The starting design was a nanobody directed at an enhanced intracellular survival protein domain-containing protein from Cohnella. Nothing was tested at the bench, so all structures and effects on binding are model predictions.

Target sequence: MSRIVDVERFIEPYSFAASEREDVLAIRVEDERADWNDGWFRLTIPANGRSALVERTEMAAPGIPSAACDIQTWTAMLAGGRRPAAFASVGRLKAEEEALAIMERRIPRGPTYLADFF

Starting nanobody: EVQLVESGGGLVQPGGSLTLSCAASGFTFSDYAMAWYRQAPGKKRELVAGIDRDGKGSYMDSVKGRFTISRDNAKNSVYLQMNSLRAEDTAVYYCATDLGSKGFRPFDLFYDLWGQGTLVTVSS

Backbone model:
Amino acid sequence: MSRIVDVERFIEPYSFAASEREDVLAIRVEDERADWNDGWFRLTIPANGRSALVERTEMAAPGIPSAACDIQTWTAMLAGGRRPAAFASVGRLKAEEEALAIMERRIPRGPTYLADFF
Amino acid sequence: EVQLVESGGGLVQPGGSLTLSCAASGFTFSDYAMAWYRQAPGKKRELVAGIDRDGKGSYMDSVKGRFTISRDNAKNSVYLQMNSLRAEDTAVYYCATDLGSKGFRPFDLFYDLWGQGTLVTVSS
């Protein structure tokens, strides 16, 4: 199974689904193998879904919807075509309601060709 | 031994001020960002303010301009100065941090170290 090796570098070329407005969420990623993936990130997704910005942060930020998952779940959602709501229902994704809504709206459905990213 | 202890809560009138303190022990305080959460009766716990290792604070919109978070690494303490208090600020206030402990992390426990809380009541 593929896994995202570098959360920040993976997001740079990633194409999120378009939306009417920019979305911002905080995500805590747990990665036992890679310290650079293990921590808090702020994800800013432009309305057109391109050139999203990801920044390593030290904590969740007030007023920004938050979620948490391990790197395997993160990979399965972004690259593997698995839905955030499905992971939330089984406790693999912990998310505030607004964060889950953003992820469901902005993460595209369908398979991703993984050989170019991993 | 690893703990956070809040103090400074109490009863104040609307428009009044309080300073909350949180004393940390058992870990290298200066290595961690710190947060203040609050929980009003019947409400979910919400993040009020955070402070990074360099002392930069962030705030929820409703407290911006009224609350100031600060830290004193020599005293292993984080503070929340609350001014212009309103009835809606009534809550138990908790100090918290993410030590990055391995193991189970349920959603309602984004942070793995929490204090016991201190009650702030804003009432005329």
């Amino acid at each position: 199974m593929s896994r995202i090796v570098d959360v920040e570098r993976f997001i740079e070329p990633y194409s999120f689904a378009a939306s009417e407005r920019e979305d911002v969420l905080a995500i805590r990623v747990e990665d036992e193998r890679a310290d650079w993936n293990d921590g808090w990130f702020r994800l800013t997704i432009p309305a057109n879904g391109r050139s999203a910005l990801v920044e390593r942060t030290e904590m969740a930020a007030p007023g920004i919807p938050s979620a948490a998952c391990d790197i395997q779940t993160w990979t399965a959602m972004l690259a593997g075509g698995r839905r955030p709501a499905a992971f939330a229902s089984v406790g693999r994704l912990k998310a505030e309601e607004e964060a889950l809504a953003i992820m469901e709206r902005r993460i595209p459905r369908g398979p991703t060709y993984l050989a170019d990213f991993f | 031994e690893v703990q956070l202890v809040e103090s400074g809560g109490g009863l104040v009138q609307p428009g009044g001020s309080l300073t909350l303190s949180c004393a940390a022990s058992g870990f290298t305080f200066s290595d961690y960002a710190m947060a203040w959460y609050r929980q009003a009766p019947g409400k979910k716990r919400e993040l009020v303010a955070g402070i990074d290792r360099d002392g930069k604070g962030s705030y929820m919109d409703s407290v911006k301009g009224r609350f100031t978070i600060s830290r004193d690494n020599a005293k292993n303490s984080v503070y929340l100065q609350m001014n212009s208090l309103r009835a809606e600020d009534t809550a138990v206030y908790y100090c918290a941090t993410d030590l990055g402990s391995k193991g189970f992390r349920p959603f309602d426990l984004f942070y793995d170290l929490w204090g016991q809380g201190t009650l702030v009541t804003v009432s005329s």

Residues are numbered sequentially along each chain, not by an antibody scheme.

The nanobody's CDR3 lay against the target's strands. Its Phe110 packed against target Trp40, Ser66, Ala67 and Ala68, and its Tyr111 also rested on Trp40. Binder Asp98 formed a salt bridge with target Arg28 and a hydrogen bond to Trp40.

The target loop from Glu58 to Pro62 supplied the rest of the site. Binder Arg53 in CDR2 gripped Glu58, Ala33 in CDR1 met Glu58 and Met59, framework Leu47 covered Ala60 through Pro62, and Ser58 in CDR2 touched Pro62. Like charges sat close together where binder Asp52 approached target Glu58 and binder Arg105 approached target Arg28.

## Candidate 1: Ile51Thr

Ile51Thr in CDR2 was predicted to be tolerated, and the starting design remained the current lead. Both side chains only grazed target Met59, so a smaller, more polar residue apparently changed little at the interface.

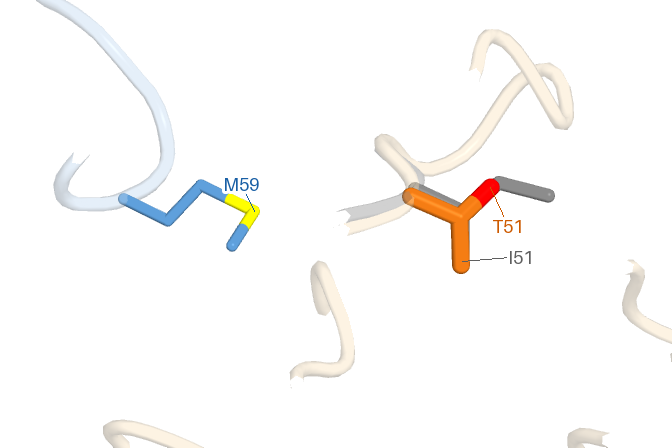
Ile51Thr, with the old side chain in gray, the new one in orange and target Met59 in blue. The close-ups each come from a single predicted structure, whose polar contacts are dashed; the discussion ignores those that don't recur across predictions.

## Candidate 2: Tyr59Ser

Tyr59Ser in CDR2 was inferior by the score. The tyrosine had only brushed target Pro62, and the variant could not be placed reliably. So marginal a contact does not explain the loss.

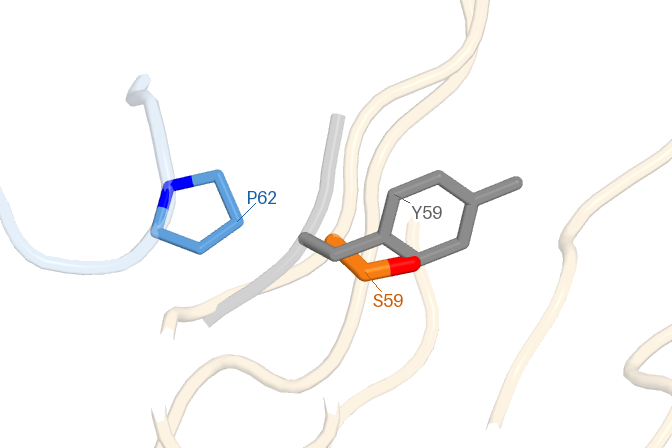
Tyr59Ser near target Pro62, overlaid on the earlier design's pose.

## Candidate 3: Arg105Trp

Arg105Trp in CDR3 scored level with the current lead and was not kept. It removed a positive charge near target Arg28 and laid an aromatic ring against target Ala68 and Lys94, while binder Lys102 gained contact with target Glu30. These favorable-looking contacts leave the flat result unexplained.

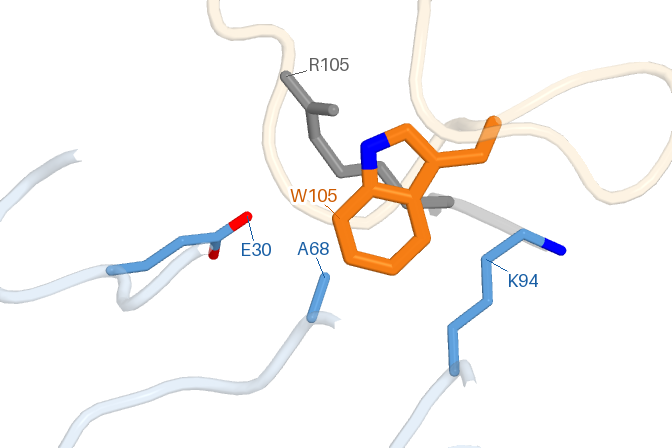
Arg105Trp with target Glu30, Ala68 and Lys94, the old binder overlaid on the new pose.

## Candidate 4: Ala33Val

Ala33Val in CDR1 was predicted to diminish binding. Alanine had fitted against target Glu58 and Met59, whereas the valine variant had no dependable pose. There may be too little room here for a branched side chain.

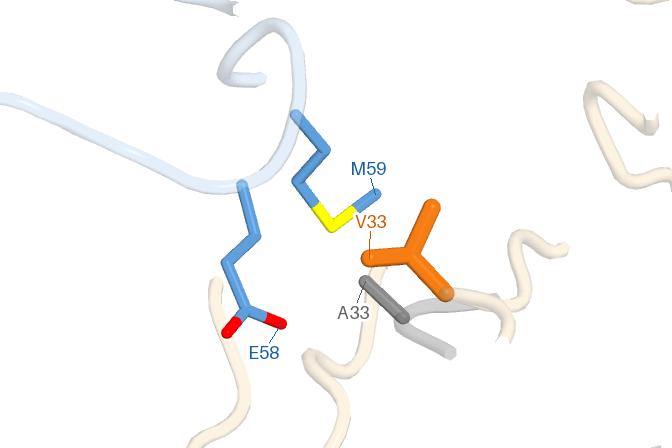
Ala33Val beside target Glu58 and Met59.

## Candidate 5: Gly50Val

The CDR2 edit Gly50Val was predicted to be neutral and was not carried forward. Glycine had scarcely reached target Met59 and Pro62. Valine packed against Pro62, and binder Ala35 and Tyr111 gained contact with Met59. The space evidently accepted a side chain without rewarding it.

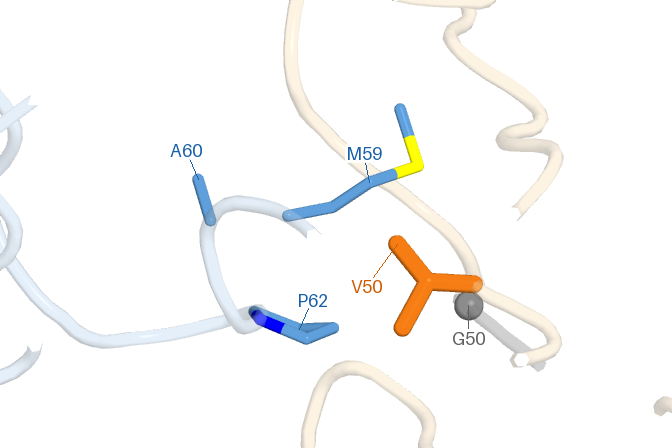
Gly50Val with target Met59, Ala60 and Pro62.

## Candidate 6: Asp52Asn and Gly100Glu

Together, Asp52Asn in CDR2 and Gly100Glu in CDR3 were predicted to be damaging. The first removed a negative charge near target Glu58, and the second replaced a glycine that skimmed target Arg28. Both look electrostatically reasonable, yet no convincing pose emerged. Losing glycine's flexibility may have hurt, but neither edit was tested alone.

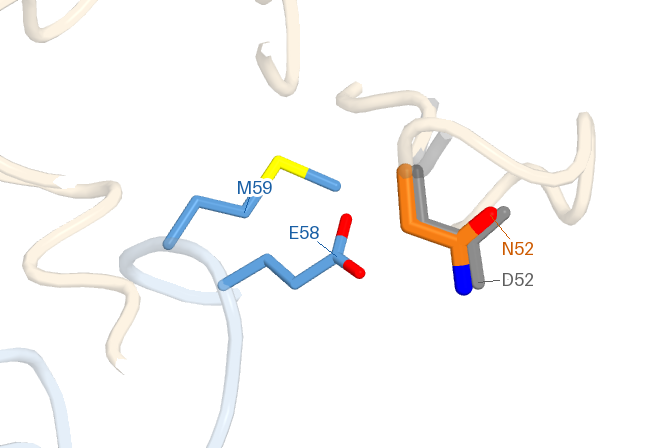
Asp52Asn near target Glu58 and Met59, overlaid on the earlier design's pose.

## Candidate 7: Ser58Arg

By the score, Ser58Arg in CDR2 was inferior to the current lead. The small serine had rested against target Pro62, and the variant's placement was uncertain. A long, charged side chain may fit poorly against that nonpolar ring.

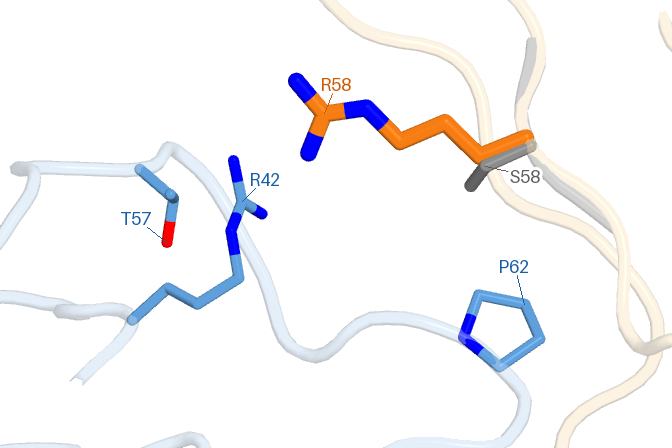
Ser58Arg with target Arg42, Thr57 and Pro62, overlaid on the earlier design's pose.

## Candidate 8: Ser58Val

Ser58Val, at the same binder position, was predicted to diminish binding. Valine might seem a natural partner for target Pro62, but no trustworthy pose resulted. Taken with the arginine result, this suggests that serine's small size or its hydroxyl mattered.

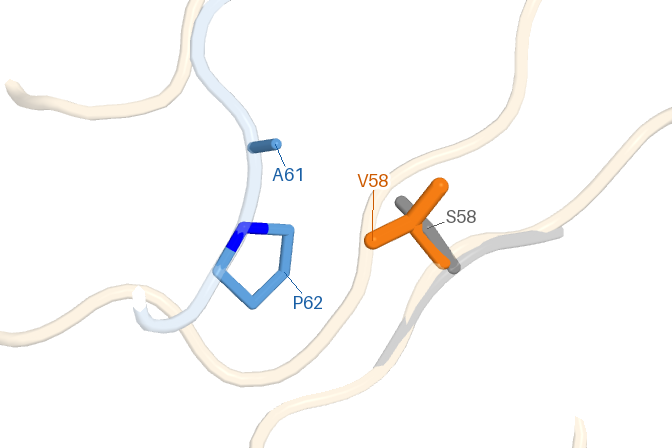
Ser58Val near target Ala61 and Pro62, overlaid on the earlier design's pose.

## Candidate 9: Phe107Asp

Phe107Asp in CDR3 was predicted to be advantageous, and this candidate became the current lead. Old and new residues alike made only glancing contact with target Lys94. A carboxylate plausibly suits the surroundings of a lysine better than a phenyl ring does, although no salt bridge was modelled.

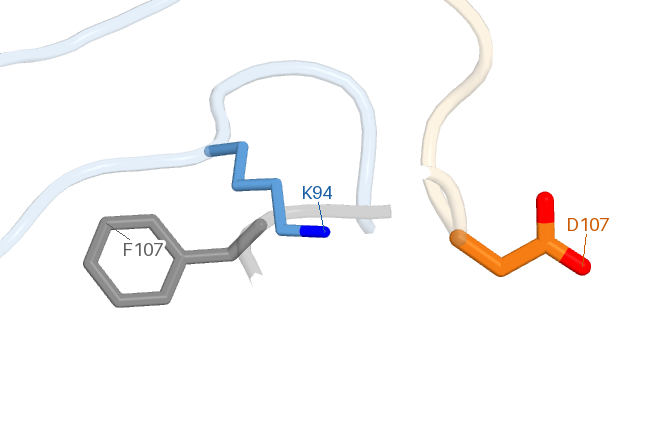
Phe107Asp near target Lys94, the old binder overlaid on the new pose.

## Candidate 10: Arg53Tyr and Phe110Trp

Combining Arg53Tyr in CDR2 with Phe110Trp in CDR3 was predicted to be severely damaging. Arg53 had held target Glu58 through a salt bridge, packing and a backbone hydrogen bond. Phe110 had nestled among target Trp40, Ser66 to Ala68, Lys94 and Glu96. The variant could not be docked with confidence, and lost charge, added bulk or both could be responsible.

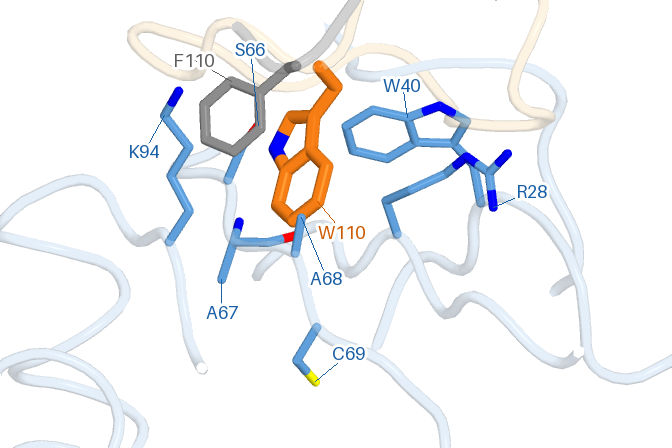
Phe110Trp with target Arg28, Trp40, Ser66 to Cys69 and Lys94, overlaid on the earlier design's pose.

## Candidate 11: Ser58Met and Phe110Leu

Ser58Met in CDR2 with Phe110Leu in CDR3 was far inferior by the score. Methionine enlarged a residue that now only brushed target Pro62, while leucine removed the aromatic ring lying against target Trp40 and its neighbors. No reliable pose was found, and the loss cannot be assigned to either edit.

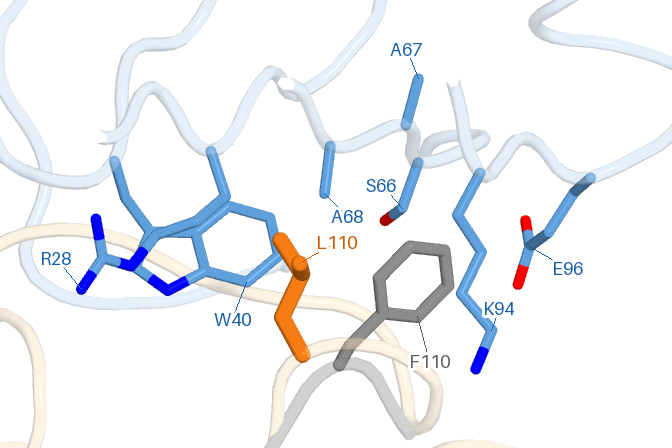
Phe110Leu with target Arg28, Trp40, Ser66 to Ala68, Lys94 and Glu96, overlaid on the earlier design's pose.

## Candidate 12: Lys102Asp

The charge reversal Lys102Asp in CDR3 was predicted to be damaging. Lysine had lightly touched target Glu30, and the variant's position was unresolved. Because this part of the target is acidic, aspartate may have turned a longer-range attraction into repulsion.

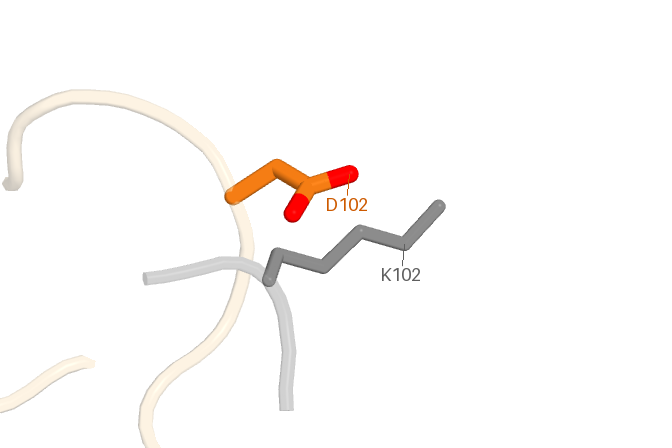
Lys102Asp, with no target residue near enough to be drawn.

## Candidate 13: Phe104Lys

Phe104Lys in CDR3 was superior by the score and joined Phe107Asp in the current lead. Phenylalanine had packed against target Ala68, Cys69 and Lys94 and made a backbone hydrogen bond to target Glu30, whereas lysine held no persistent contact. The contacts do not explain the gain, though a positive charge near the acidic stretch may have helped.

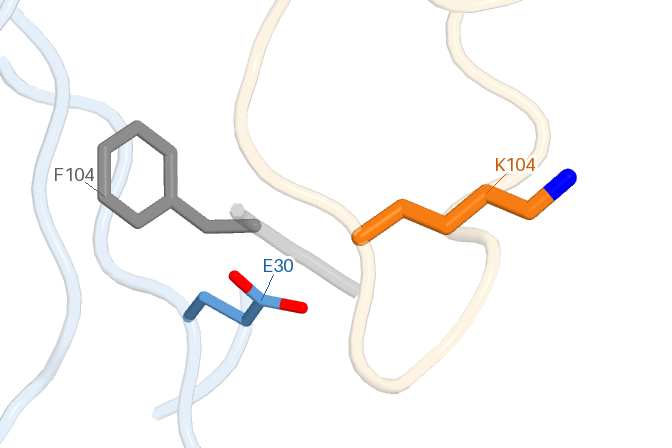
Phe104Lys near target Glu30, the old binder overlaid on the new pose.

## Candidate 14: Arg53Asn

Arg53Asn in CDR2 was predicted to diminish binding sharply. Short, neutral asparagine cannot reproduce arginine's salt bridge to target Glu58, and the variant lacked a credible pose. This single edit suggests that arginine's reach and charge were central to holding the loop.

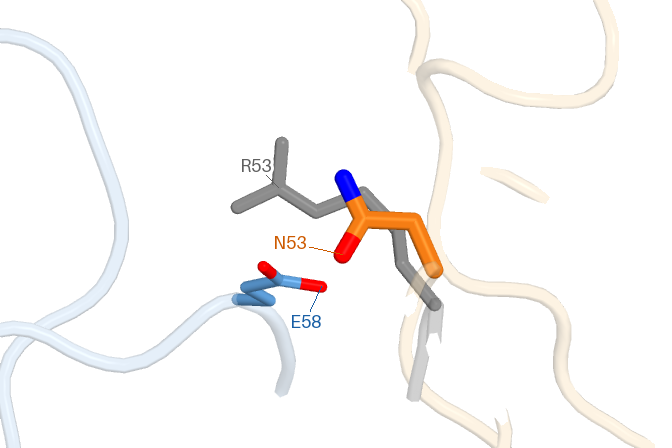
Arg53Asn beside target Glu58.

## Candidate 15: Tyr111Asn

Tyr111Asn in CDR3 was far inferior to the current lead by the score. Tyrosine had leaned on target Trp40 while hydrogen bonding to the backbone of target Ala60, linking the strand and loop portions of the site. Asparagine is probably too short to do both, and the variant could not be positioned securely.

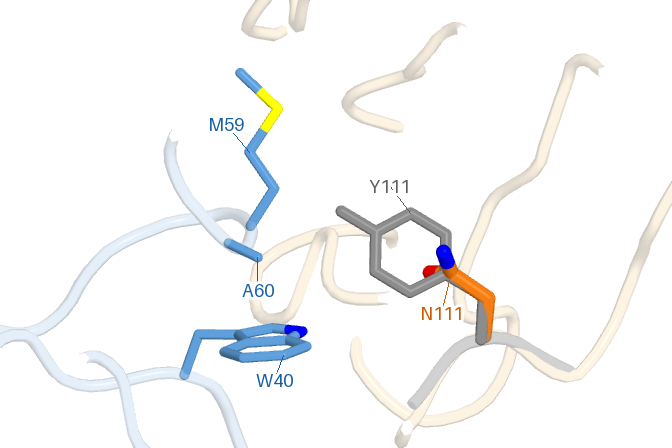
Tyr111Asn with target Trp40, Met59 and Ala60, overlaid on the earlier design's pose.

## Candidate 16: Asp52Ile and Leu109Phe

Asp52Ile in CDR2 with Leu109Phe in CDR3 was predicted to boost binding greatly, and both edits entered the current lead. Where aspartate had set a like charge beside target Glu58, isoleucine packed against Glu58 and Met59. Leu109 had made no lasting contact, and Phe109 just reached target Lys94. Binder Tyr111 also gained packing against target Ala60. Trading repulsion for nonpolar contact is a plausible explanation, but neither edit was isolated, so the credit belongs to the pair.

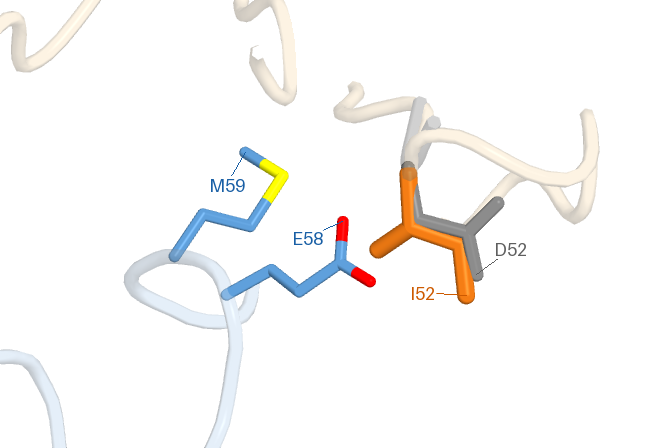
Asp52Ile beside target Glu58 and Met59.

## Candidate 17: Phe110Trp

Phe110Trp alone was predicted to be damaging and was not kept. Tryptophan met the same target residues as phenylalanine, namely Trp40, Ser66 to Ala68 and Lys94 to Glu96, but binder Tyr111 lost its packing against target Ala60. The larger ring may have fitted at its neighbor's expense.

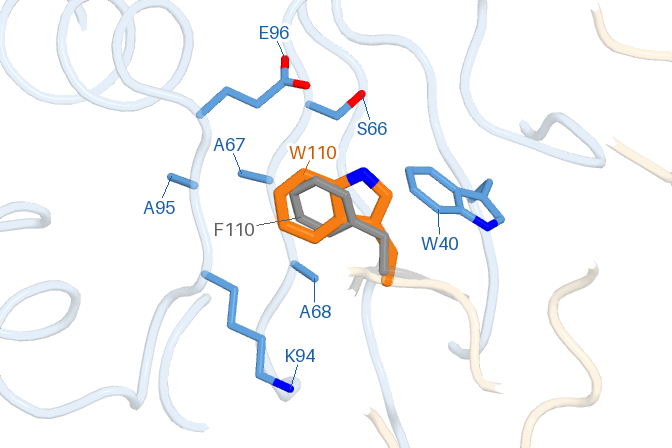
Phe110Trp among target Trp40, Ser66 to Ala68 and Lys94 to Glu96.

## The final design and the target's preferences

Candidate 16 ranked best overall, carrying Asp52Ile, Phe104Lys, Phe107Asp and Leu109Phe. It was far superior to the start by the score, and its interface was predicted with moderate confidence.

Final nanobody: EVQLVESGGGLVQPGGSLTLSCAASGFTFSDYAMAWYRQAPGKKRELVAGIIRDGKGSYMDSVKGRFTISRDNAKNSVYLQMNSLRAEDTAVYYCATDLGSKGKRPDDFFYDLWGQGTLVTVSS

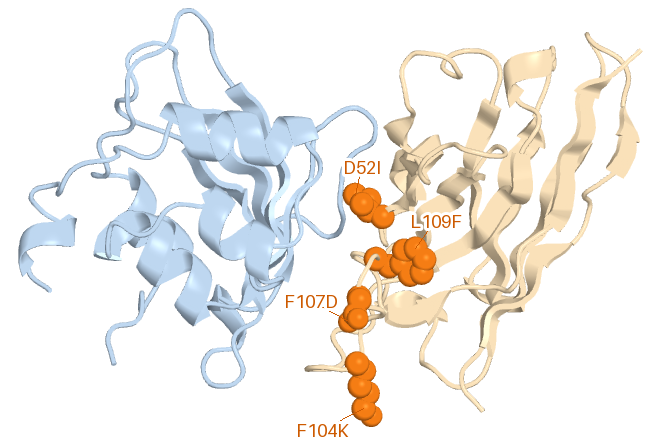
The final complex, with the target in pale blue, the binder in pale orange and side chains that differ from the start as orange spheres.

The predictions favor a binder anchored by Arg53, Phe110 and Tyr111: a long cation for target Glu58, a phenyl ring for the patch around target Trp40, and a hydroxyl-bearing ring spanning target Trp40 and Ala60. Binder Leu47 and Asp98 also contacted the target in both the starting and final designs, but were never varied.

Around these anchors, the predictions favor nonpolar Ile52 paired with Phe109, lysines at binder positions 102 and 104, and aspartate at 107. In the final model, binder Lys102 formed a salt bridge with target Asp38, binder Arg105 formed one with target Glu30, and binder Asp107 made a backbone hydrogen bond to target Lys94.

They argue against enlarging binder Ala33, Ser58 or Phe110, shortening Arg53, Tyr59 or Tyr111, and making position 102 acidic. Extra packing at binder positions 50 and 105 brought no predicted benefit, so matching size and charge appears to matter more to this target than adding contact.